# Nanobody design against a nuclear transport factor 2 family protein

The target was a nuclear transport factor 2 family protein from Micromonosporaceae.

Target sequence: MTSDVGAQADKAYGLYLGGLRDGQWQGFHEVLADEVDLVWPYPPSAGHYTGADGRQKLMVFLDQFGDEGNRIVESEVLLRVIDGDRVIFEDHGKGTLFRRPYEGRHCIIFVMSDGRVAGFHEYTARVA

Starting nanobody, numbered sequentially along the chain: EVQLVESGGGLVQAGGSLRLSCVASGIIVSYAKIAWYRQPPGNERDWVATIWLRITFYADSVKGRFTVSRDNAKNTLYLQMNSLEPEDTATYYCWDDWDEIWGQGTLVTVSS

Co-folded model of the target and the binder:
Amino acid sequence: MTSDVGAQADKAYGLYLGGLRDGQWQGFHEVLADEVDLVWPYPPSAGHYTGADGRQKLMVFLDQFGDEGNRIVESEVLLRVIDGDRVIFEDHGKGTLFRRPYEGRHCIIFVMSDGRVAGFHEYTARVA
Amino acid sequence: EVQLVESGGGLVQAGGSLRLSCVASGIIVSYAKIAWYRQPPGNERDWVATIWLRITFYADSVKGRFTVSRDNAKNTLYLQMNSLEPEDTATYYCWDDWDEIWGQGTLVTVSS
Repeated sequence: MTSDVGAQADKAYGLYLGGLRDGQWQGFHEVLADEVDLVWPYPPSAGHYTGADGRQKLMVFLDQFGDEGNRIVESEVLLRVIDGDRVIFEDHGKGTLFRRPYEGRHCIIFVMSDGRVAGFHEYTARVA
Repeated sequence: EVQLVESGGGLVQAGGSLRLSCVASGIIVSYAKIAWYRQPPGNERDWVATIWLRITFYADSVKGRFTVSRDNAKNTLYLQMNSLEPEDTATYYCWDDWDEIWGQGTLVTVSS
């Protein structure tokens, strides 16, 4: 049961990393559900968005990555946990944000539904 | 060095509007994550709104009333505040998230 969800989430995560690296977001957009529960839990970028609005907000946010100013080129997965329809990826990413060198720790939760990402919850800490 | 200078505060009656400005130097606002915070008298600073590249975020208490925007040519952010209430009385600050720099603040007083 969990192996199907895990494999589906791994595919989505790979597409997500590809978008962050290369700006090729079409594949990830195709694995998003029509309605997405989007959560960024803390200021100054806090928000909880649902439905089609959640999907749209996530797409607009992600589409701004993959260029020379905002690009994550390395991601090391530190932890992968499957709990029912939720798959958690903790990673350490390196690249560029705001045209400056960036290194950060990320905890990303995909909520899977029918082979698609129906929830995207993200916690981020910049590593100095 | 990064500097943020807020202006546009003042006295306004409830229901009124104000537009605050945050002029930046030492950074390019179109490539920055910049937030507005406010500090009501005798209270801690509360997050209000953020602009991050092309996306904006708002605290629930100001959604629908406040709009953050920027003018890249002037390297300036704006906070448009409509339907002001006495609870919006505060000193308003810009915050550069990357550099962890505050502006000096601009006072908004909303009278009933």

All structures and outcomes here were computed, and none was measured experimentally.

## 1. I55S

With I55S in CDR2, predicted affinity was higher. The binder's Ile55 had rested against target Trp40, Lys57 and Phe61, whereas serine hydrogen-bonded to helical Gln64. Binder Phe57 also reached target Phe61, perhaps using the vacated space. This became the parent sequence.

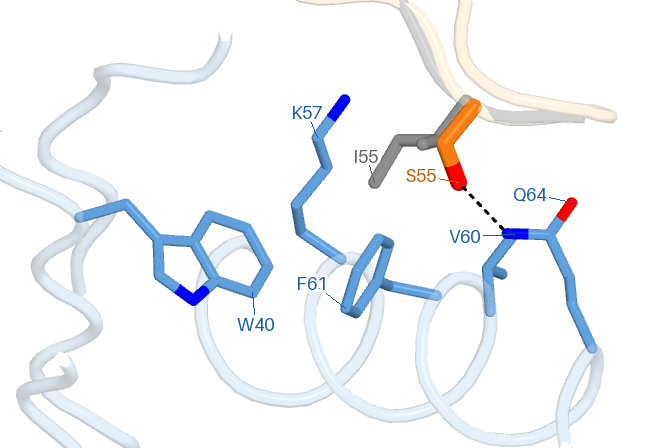
I55S near target Trp40, Lys57, Phe61 and Gln64, with the old side chain gray, the new one orange and target residues blue. In every panel, a dashed line is a polar contact in that particular model; the text goes by what most predictions agree on, which may be fewer bonds.

## 2. Y31R + T50R + D99Q

Y31R + T50R + D99Q gave a large predicted loss. No reliable binding geometry emerged. In the parent, binder Tyr31 hydrogen-bonded to target Arg99, Thr50 to the target's Pro44 backbone, and Asp99 formed a salt bridge with target Arg100. Adding positive charge and removing an acid near these arginines may have been responsible.

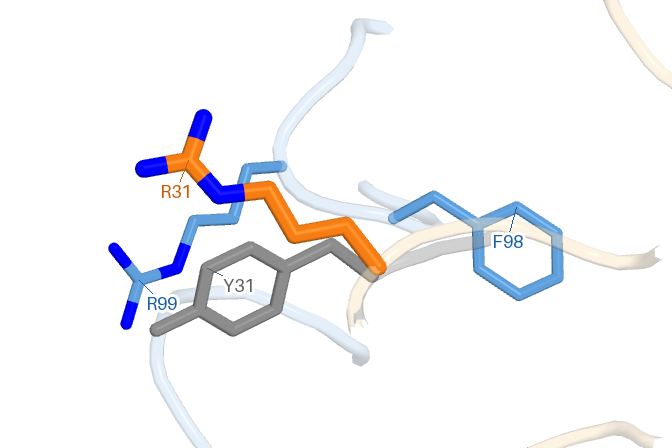
Y31R laid onto the earlier design's pose, beside target Phe98 and Arg99.

## 3. W98Y

W98Y in CDR3 was predicted to be harmless. Like tryptophan, tyrosine lay against target Phe98, Arg100 and Arg126 and made a backbone hydrogen bond to Arg126. It traded contact with target Tyr102 for a hydrogen bond to the Pro101 backbone, apparently an even exchange. The parent was kept.

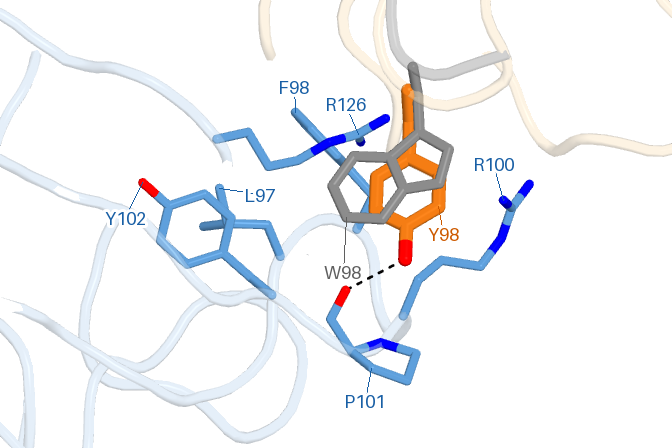
W98Y among target Phe98, Arg100, Pro101, Tyr102 and Arg126.

## 4. I28D + D97T

Predicted binding was stronger with I28D + D97T. In CDR1, Asp28 grazed target Arg99, where isoleucine had made no lasting contact. In CDR3, Thr97 settled against target Pro44, plausibly a better neighbor for it than for charged aspartate. Binder Trp52 gained target Phe65 and Asn70 but left Ser45. The credit could not be divided, and both substitutions entered the parent sequence.

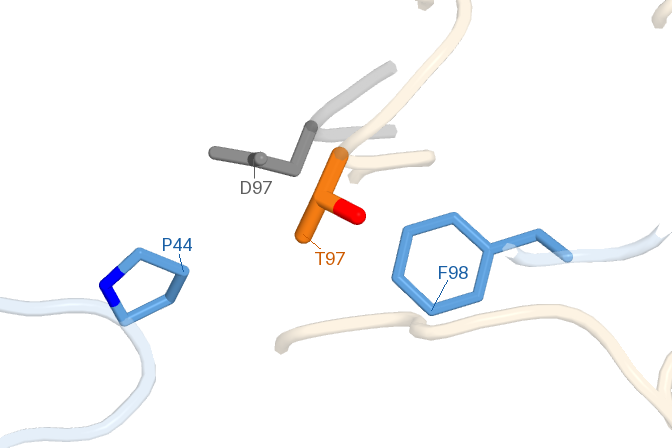
D97T beside target Pro44 and Phe98.

## 5. A32D + W52F + W98Y

A32D + W52F + W98Y left predicted affinity about the same. Binder Asp32 added a salt bridge to target Arg100, and Tyr98 again bonded to the Pro101 backbone. However, binder Phe52 lacked tryptophan's contact with target Gln64, and Thr97 left target Pro44. These changes may have cancelled out, and none was kept.

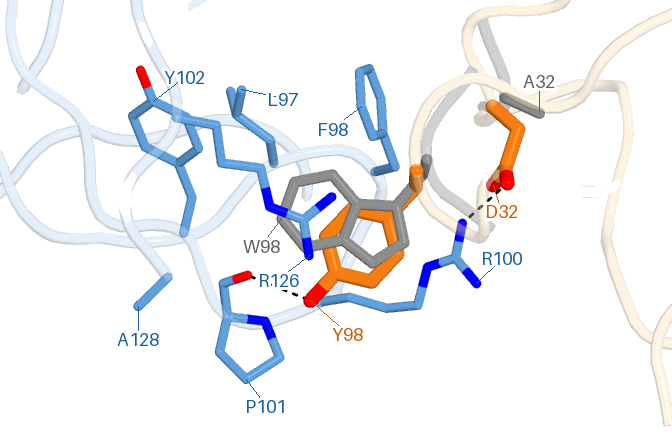
W98Y and A32D near target Phe98, Arg100, Pro101 and Arg126.

## 6. L53W + W98Y + D99Y

L53W + W98Y + D99Y was computed to be strongly unfavorable. Binder Trp53 extended beyond target Gln64 to Asp67, while neighboring Trp52 lost target Phe65 and Asn70. Binder Tyr99 offered target Arg100 a hydrogen bond in place of a salt bridge. As W98Y had been neutral alone, crowding at 53 or the missing charge at 99 seemed likelier causes.

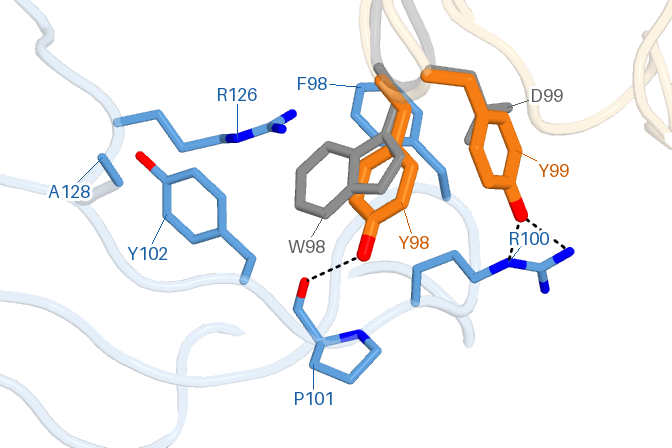
W98Y and D99Y near target Phe98, Arg100, Pro101 and Arg126.

## 7. W52F

W52F alone made little difference to predicted binding. The smaller CDR2 ring retained target Phe61, Phe65 and Phe98 but gave up Gln64 and Asn70, while binder Tyr31 and Leu53 picked up target Phe98. Phenylalanine appeared sufficient for this aromatic cluster, but the parent stayed unchanged.

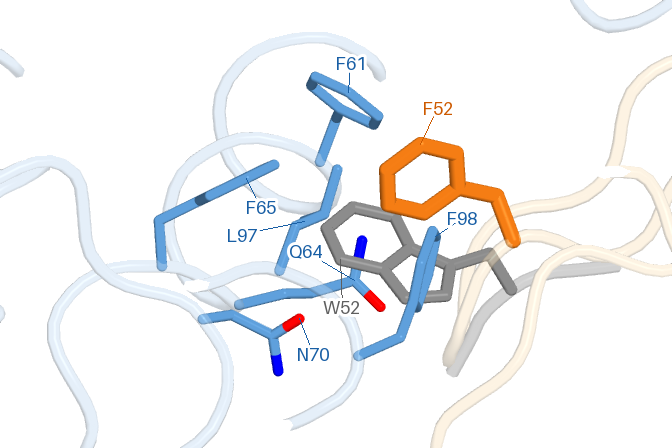
W52F among target Phe61, Gln64, Phe65, Asn70 and Phe98.

## 8. W52F + L53G + W98Y

W52F + L53G + W98Y produced a predicted gain. Glycine gave up most of leucine's contact with target Gln64, but binder Phe52 now touched Gln64 and Asn70 as well as the aromatic cluster, and its backbone hydrogen-bonded to Gln64. Binder Tyr98 bonded to the target's Pro101 backbone.

Both aromatic substitutions had been neutral alone, suggesting that glycine let CDR2 sit more snugly, although L53G was not tested by itself. This candidate became the parent sequence.

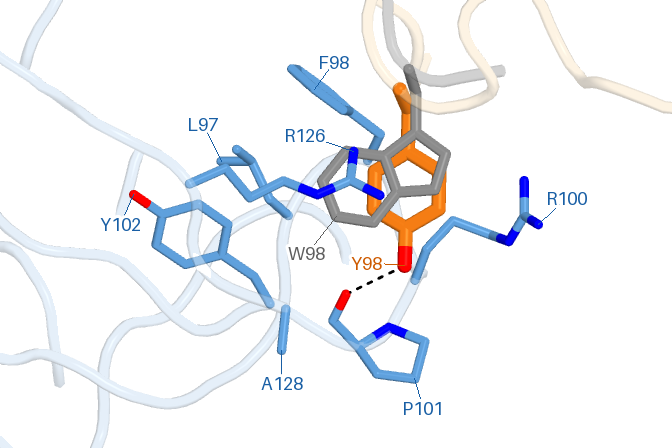
W98Y beside target Phe98, Arg100, Pro101 and Arg126.

## 9. F52L + T56A

Predicted affinity was much lower with F52L + T56A. Binder Leu52 kept target Phe61 and Phe98 but lost side-chain contact with Gln64, Phe65 and Asn70. Binder position 56 only skimmed target Tyr49 and Lys57 before and after, so losing the ring was the more plausible cause.

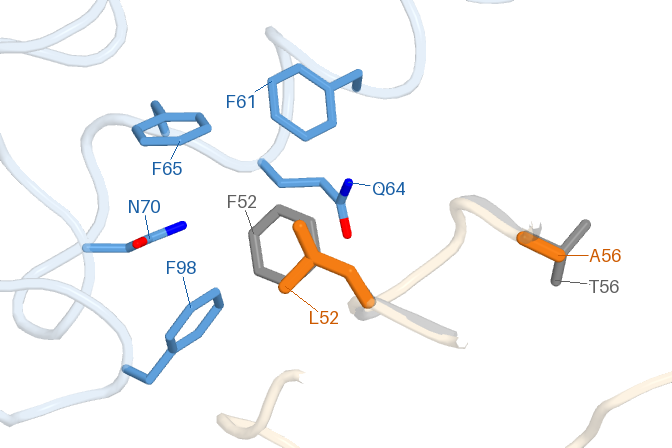
F52L and T56A, with target Phe61, Gln64, Phe65, Asn70 and Phe98.

## 10. K33G

K33G in CDR1 was predicted to be very harmful. Binder Lys33 had hydrogen-bonded to target Ser45 and leaned on Phe98, and glycine could do neither. Binder Phe52 also lost target Asn70 and its bond to Gln64, suggesting that the long lysine helped support CDR2.

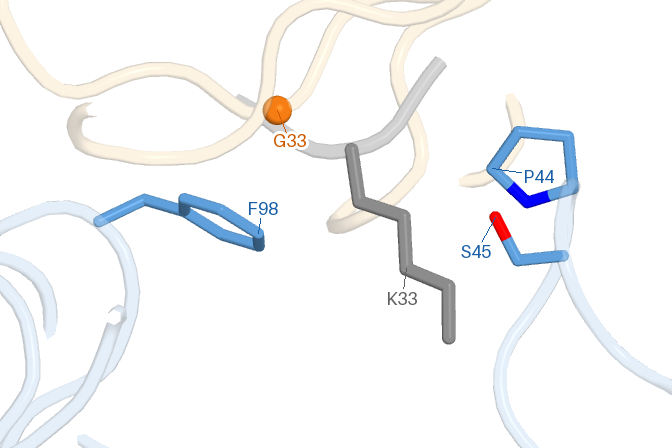
K33G near target Pro44, Ser45 and Phe98.

## 11. F57L

F57L made predicted binding much weaker. The binder's CDR2 Phe57 had contacted target Trp40, Ser45 and Phe61, whereas leucine only brushed Ser45 and Gln64. The nanobody shifted, breaking hydrogen bonds from its Lys33 to target Ser45 and from its framework Trp47 to the target's Pro44 backbone. Hydrophobicity without a broad ring seemed insufficient here.

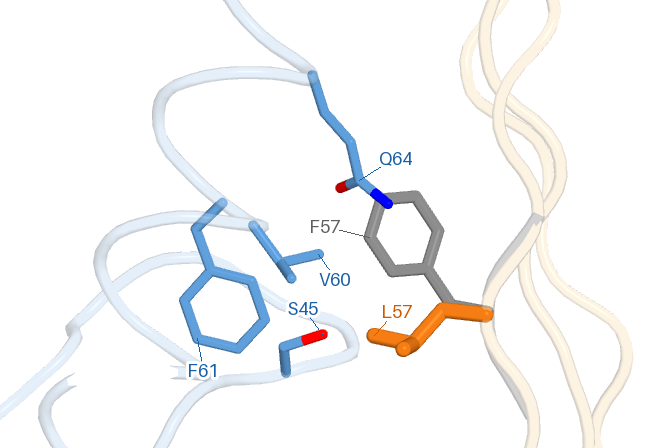
F57L near target Ser45, Phe61 and Gln64, with the old binder laid onto the new pose.

## 12. K33M + G53Y

K33M + G53Y brought a large predicted loss. Binder Met33 preserved contact with target Phe98 but not the Ser45 hydrogen bond. Binder Tyr53 bonded to target Asp67 and Asn70, yet Phe52 lost target Phe65 and its bond to Gln64. Either the missing amine or the bulk at 53 could have outweighed the new bonds.

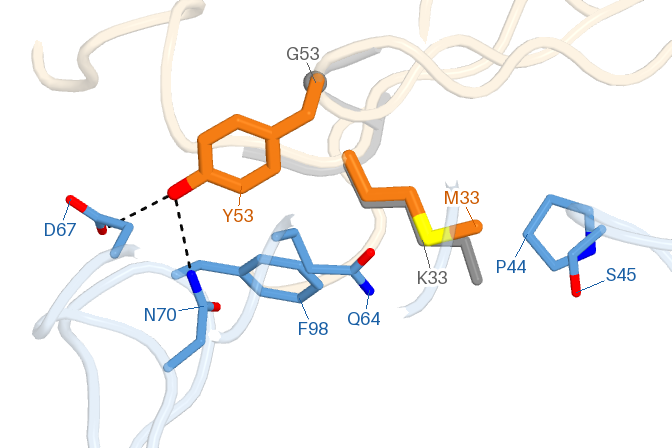
K33M and G53Y near target Ser45, Gln64, Asp67, Asn70 and Phe98.

## 13. Y98R

Y98R was computed to be unfavorable. Binder Arg98 hydrogen-bonded to the target backbone at Leu97 and Pro101, but lost the ring's contact with Phe98 and placed positive charge near Arg100 and Arg126. Repulsion and poorer packing probably outweighed a new salt bridge from binder Glu100 to target Arg126.

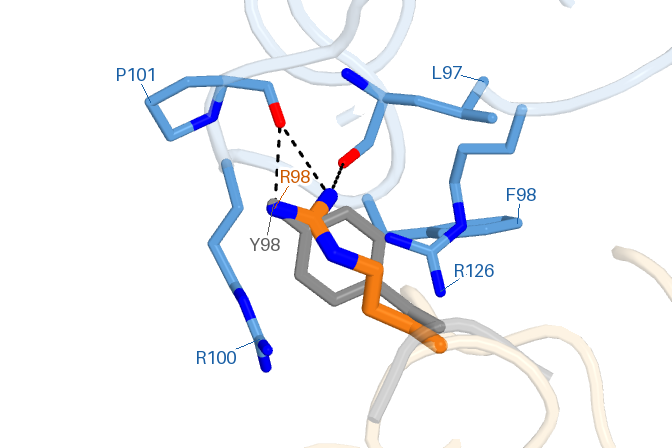
Y98R among target Leu97, Phe98, Arg100, Pro101 and Arg126.

## 14. F52L + S55D + Y58F

With F52L + S55D + Y58F, predicted affinity was far lower. Binder Leu52 retained only target Phe98. Binder Asp55 gained a salt bridge to target Lys57, and position 58 remained marginal beside target Ala46. Losing the ring at 52 was again a likely contributor, though its effect was not isolated.

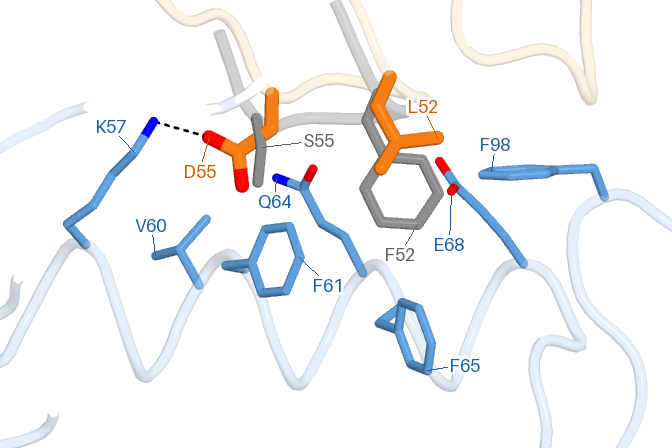
F52L and S55D near target Lys57, Phe61, Gln64, Phe65 and Phe98.

## 15. Y31Q + F52Y + T97M

Y31Q + F52Y + T97M was predicted to be harmful. Binder Tyr31 had bonded to target Glu68 and covered Gly69, Phe98 and Arg99, whereas glutamine made only glancing contacts. Binder Tyr52 bonded to target Asn70 but lost Gln64, and Met97 reached target Phe98. The loss could not be assigned to one substitution.

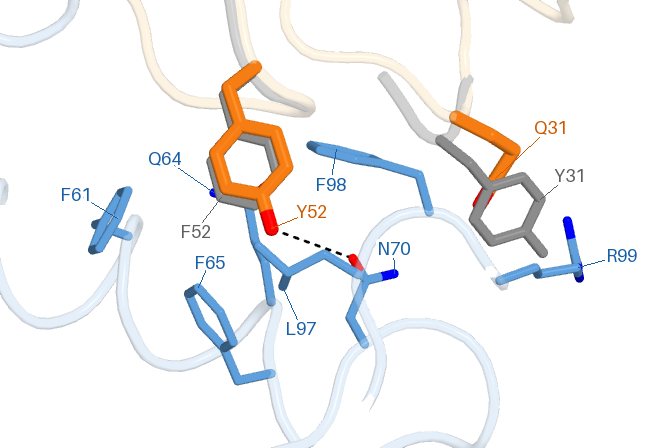
F52Y and Y31Q near target Phe61, Gln64, Asn70, Phe98 and Arg99.

## 16. I27V + G53L + R54T

Predicted binding was weaker with I27V + G53L + R54T. Binder position 27 stayed peripheral, and Thr54 kept arginine's backbone bond to target Gln64 while adding another hydrogen bond. Binder Leu53 touched target Gln64, Asn70 and Phe98, while Phe52 lost Asn70 and its bond to Gln64. A side chain at 53 may have competed with the neighboring ring.

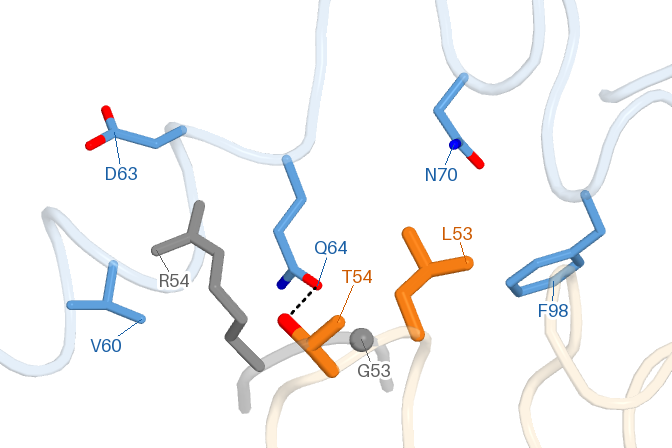
R54T and G53L near target Asp63, Gln64, Asn70 and Phe98.

## 17. F52H + G53K

F52H + G53K was computed to be highly unfavorable. Both new residues touched target Asp67, and His52 kept only Phe98 of the aromatic cluster. Binder Arg54 lost target Gln64, and binder Phe57 lost target Phe61. A more polar ring, the added bulk or both apparently drew CDR2 away from the helix.

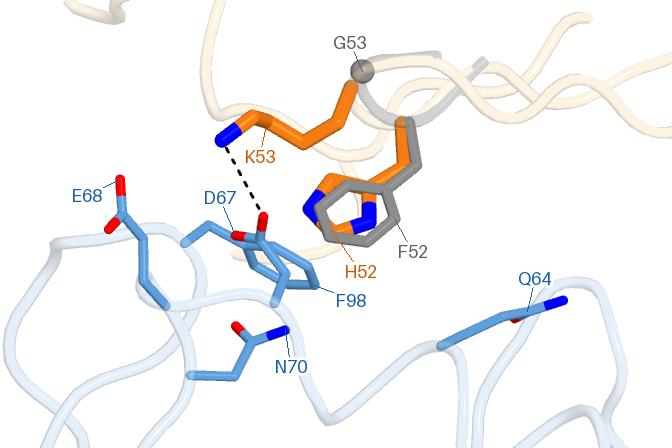
F52H and G53K near target Gln64, Asp67 and Phe98, with the old binder laid onto the new pose.

## 18. S55M + F57Q + T97K

S55M + F57Q + T97K resulted in a large predicted loss. The complex was too uncertain for its contacts to be read. The substitutions removed the binder's Ser55 hydroxyl and Phe57 ring and added charge at 97. Given the F57L result, the missing ring was a reasonable suspect.

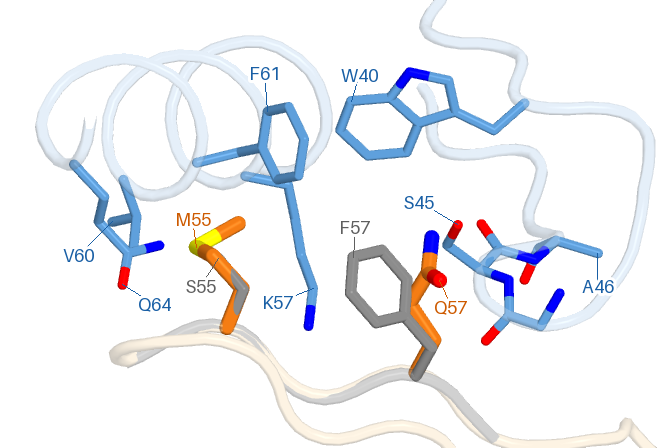
F57Q and S55M laid onto the earlier design's pose, near target Trp40, Ser45, Phe61 and Gln64.

## 19. Y31L

Y31L left predicted affinity essentially unchanged. Binder Leu31 still lay against target Arg99 but lost the Glu68 hydrogen bond and the contacts with Gly69 and Phe98. Those interactions evidently added little in the model. The parent was retained.

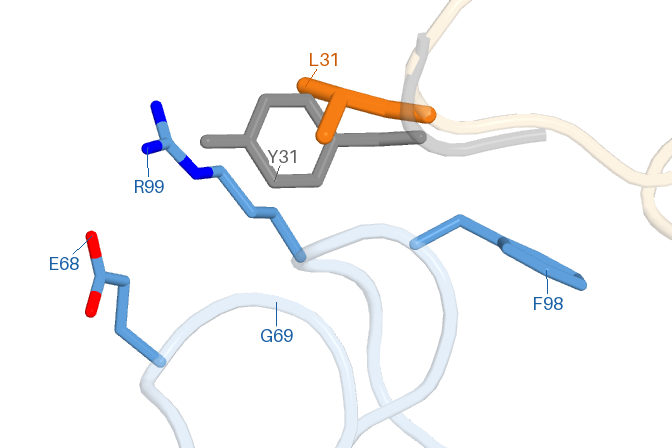
Y31L beside target Glu68, Gly69, Phe98 and Arg99.

## Best design and target preferences

Candidate 8 was the best overall, carrying I28D + W52F + L53G + I55S + D97T + W98Y. Its interface was modelled confidently, and its predicted binding was much stronger than the starting nanobody's.

Final sequence: EVQLVESGGGLVQAGGSLRLSCVASGIDVSYAKIAWYRQPPGNERDWVATIFGRSTFYADSVKGRFTVSRDNAKNTLYLQMNSLEPEDTATYYCWDTYDEIWGQGTLVTVSS

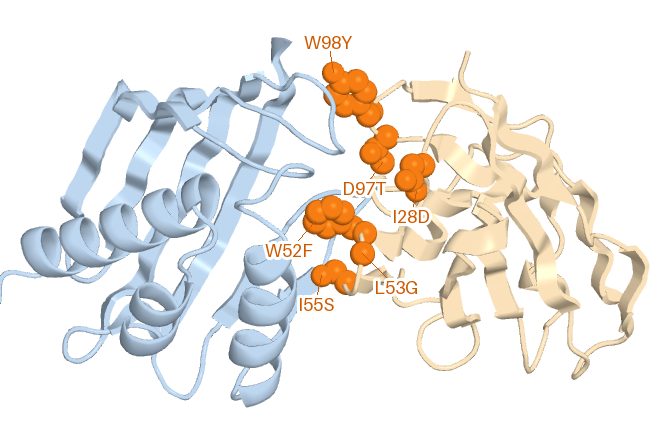
The final complex, with the target pale blue, the binder pale orange and side chains that differ from the start as orange spheres.

The predictions favored aromatic side chains at three binder positions: phenylalanine or tryptophan at 52 against target Phe61, Phe65 and Phe98; phenylalanine at 57 against target Trp40 and Phe61; and tyrosine or tryptophan at 98 against target Phe98, Arg100 and Arg126. Beside target Gln64, they favored serine at binder position 55 and, less certainly, glycine at 53.

Binder Lys33 appeared important for reaching target Ser45. Binder Trp47 and Thr50 held the target's Pro44 backbone, and Asp99 paired with target Arg100, though none of these three was tested alone. Binder position 31 tolerated leucine.

The predictions argued against stripping the side chain from binder position 33, replacing the ring at 57, or placing positive charge at 98. Combinations that put leucine or histidine at 52, or restored bulk at 53, also fared poorly. New hydrogen bonds and salt bridges did not compensate when the aromatic contacts were disrupted.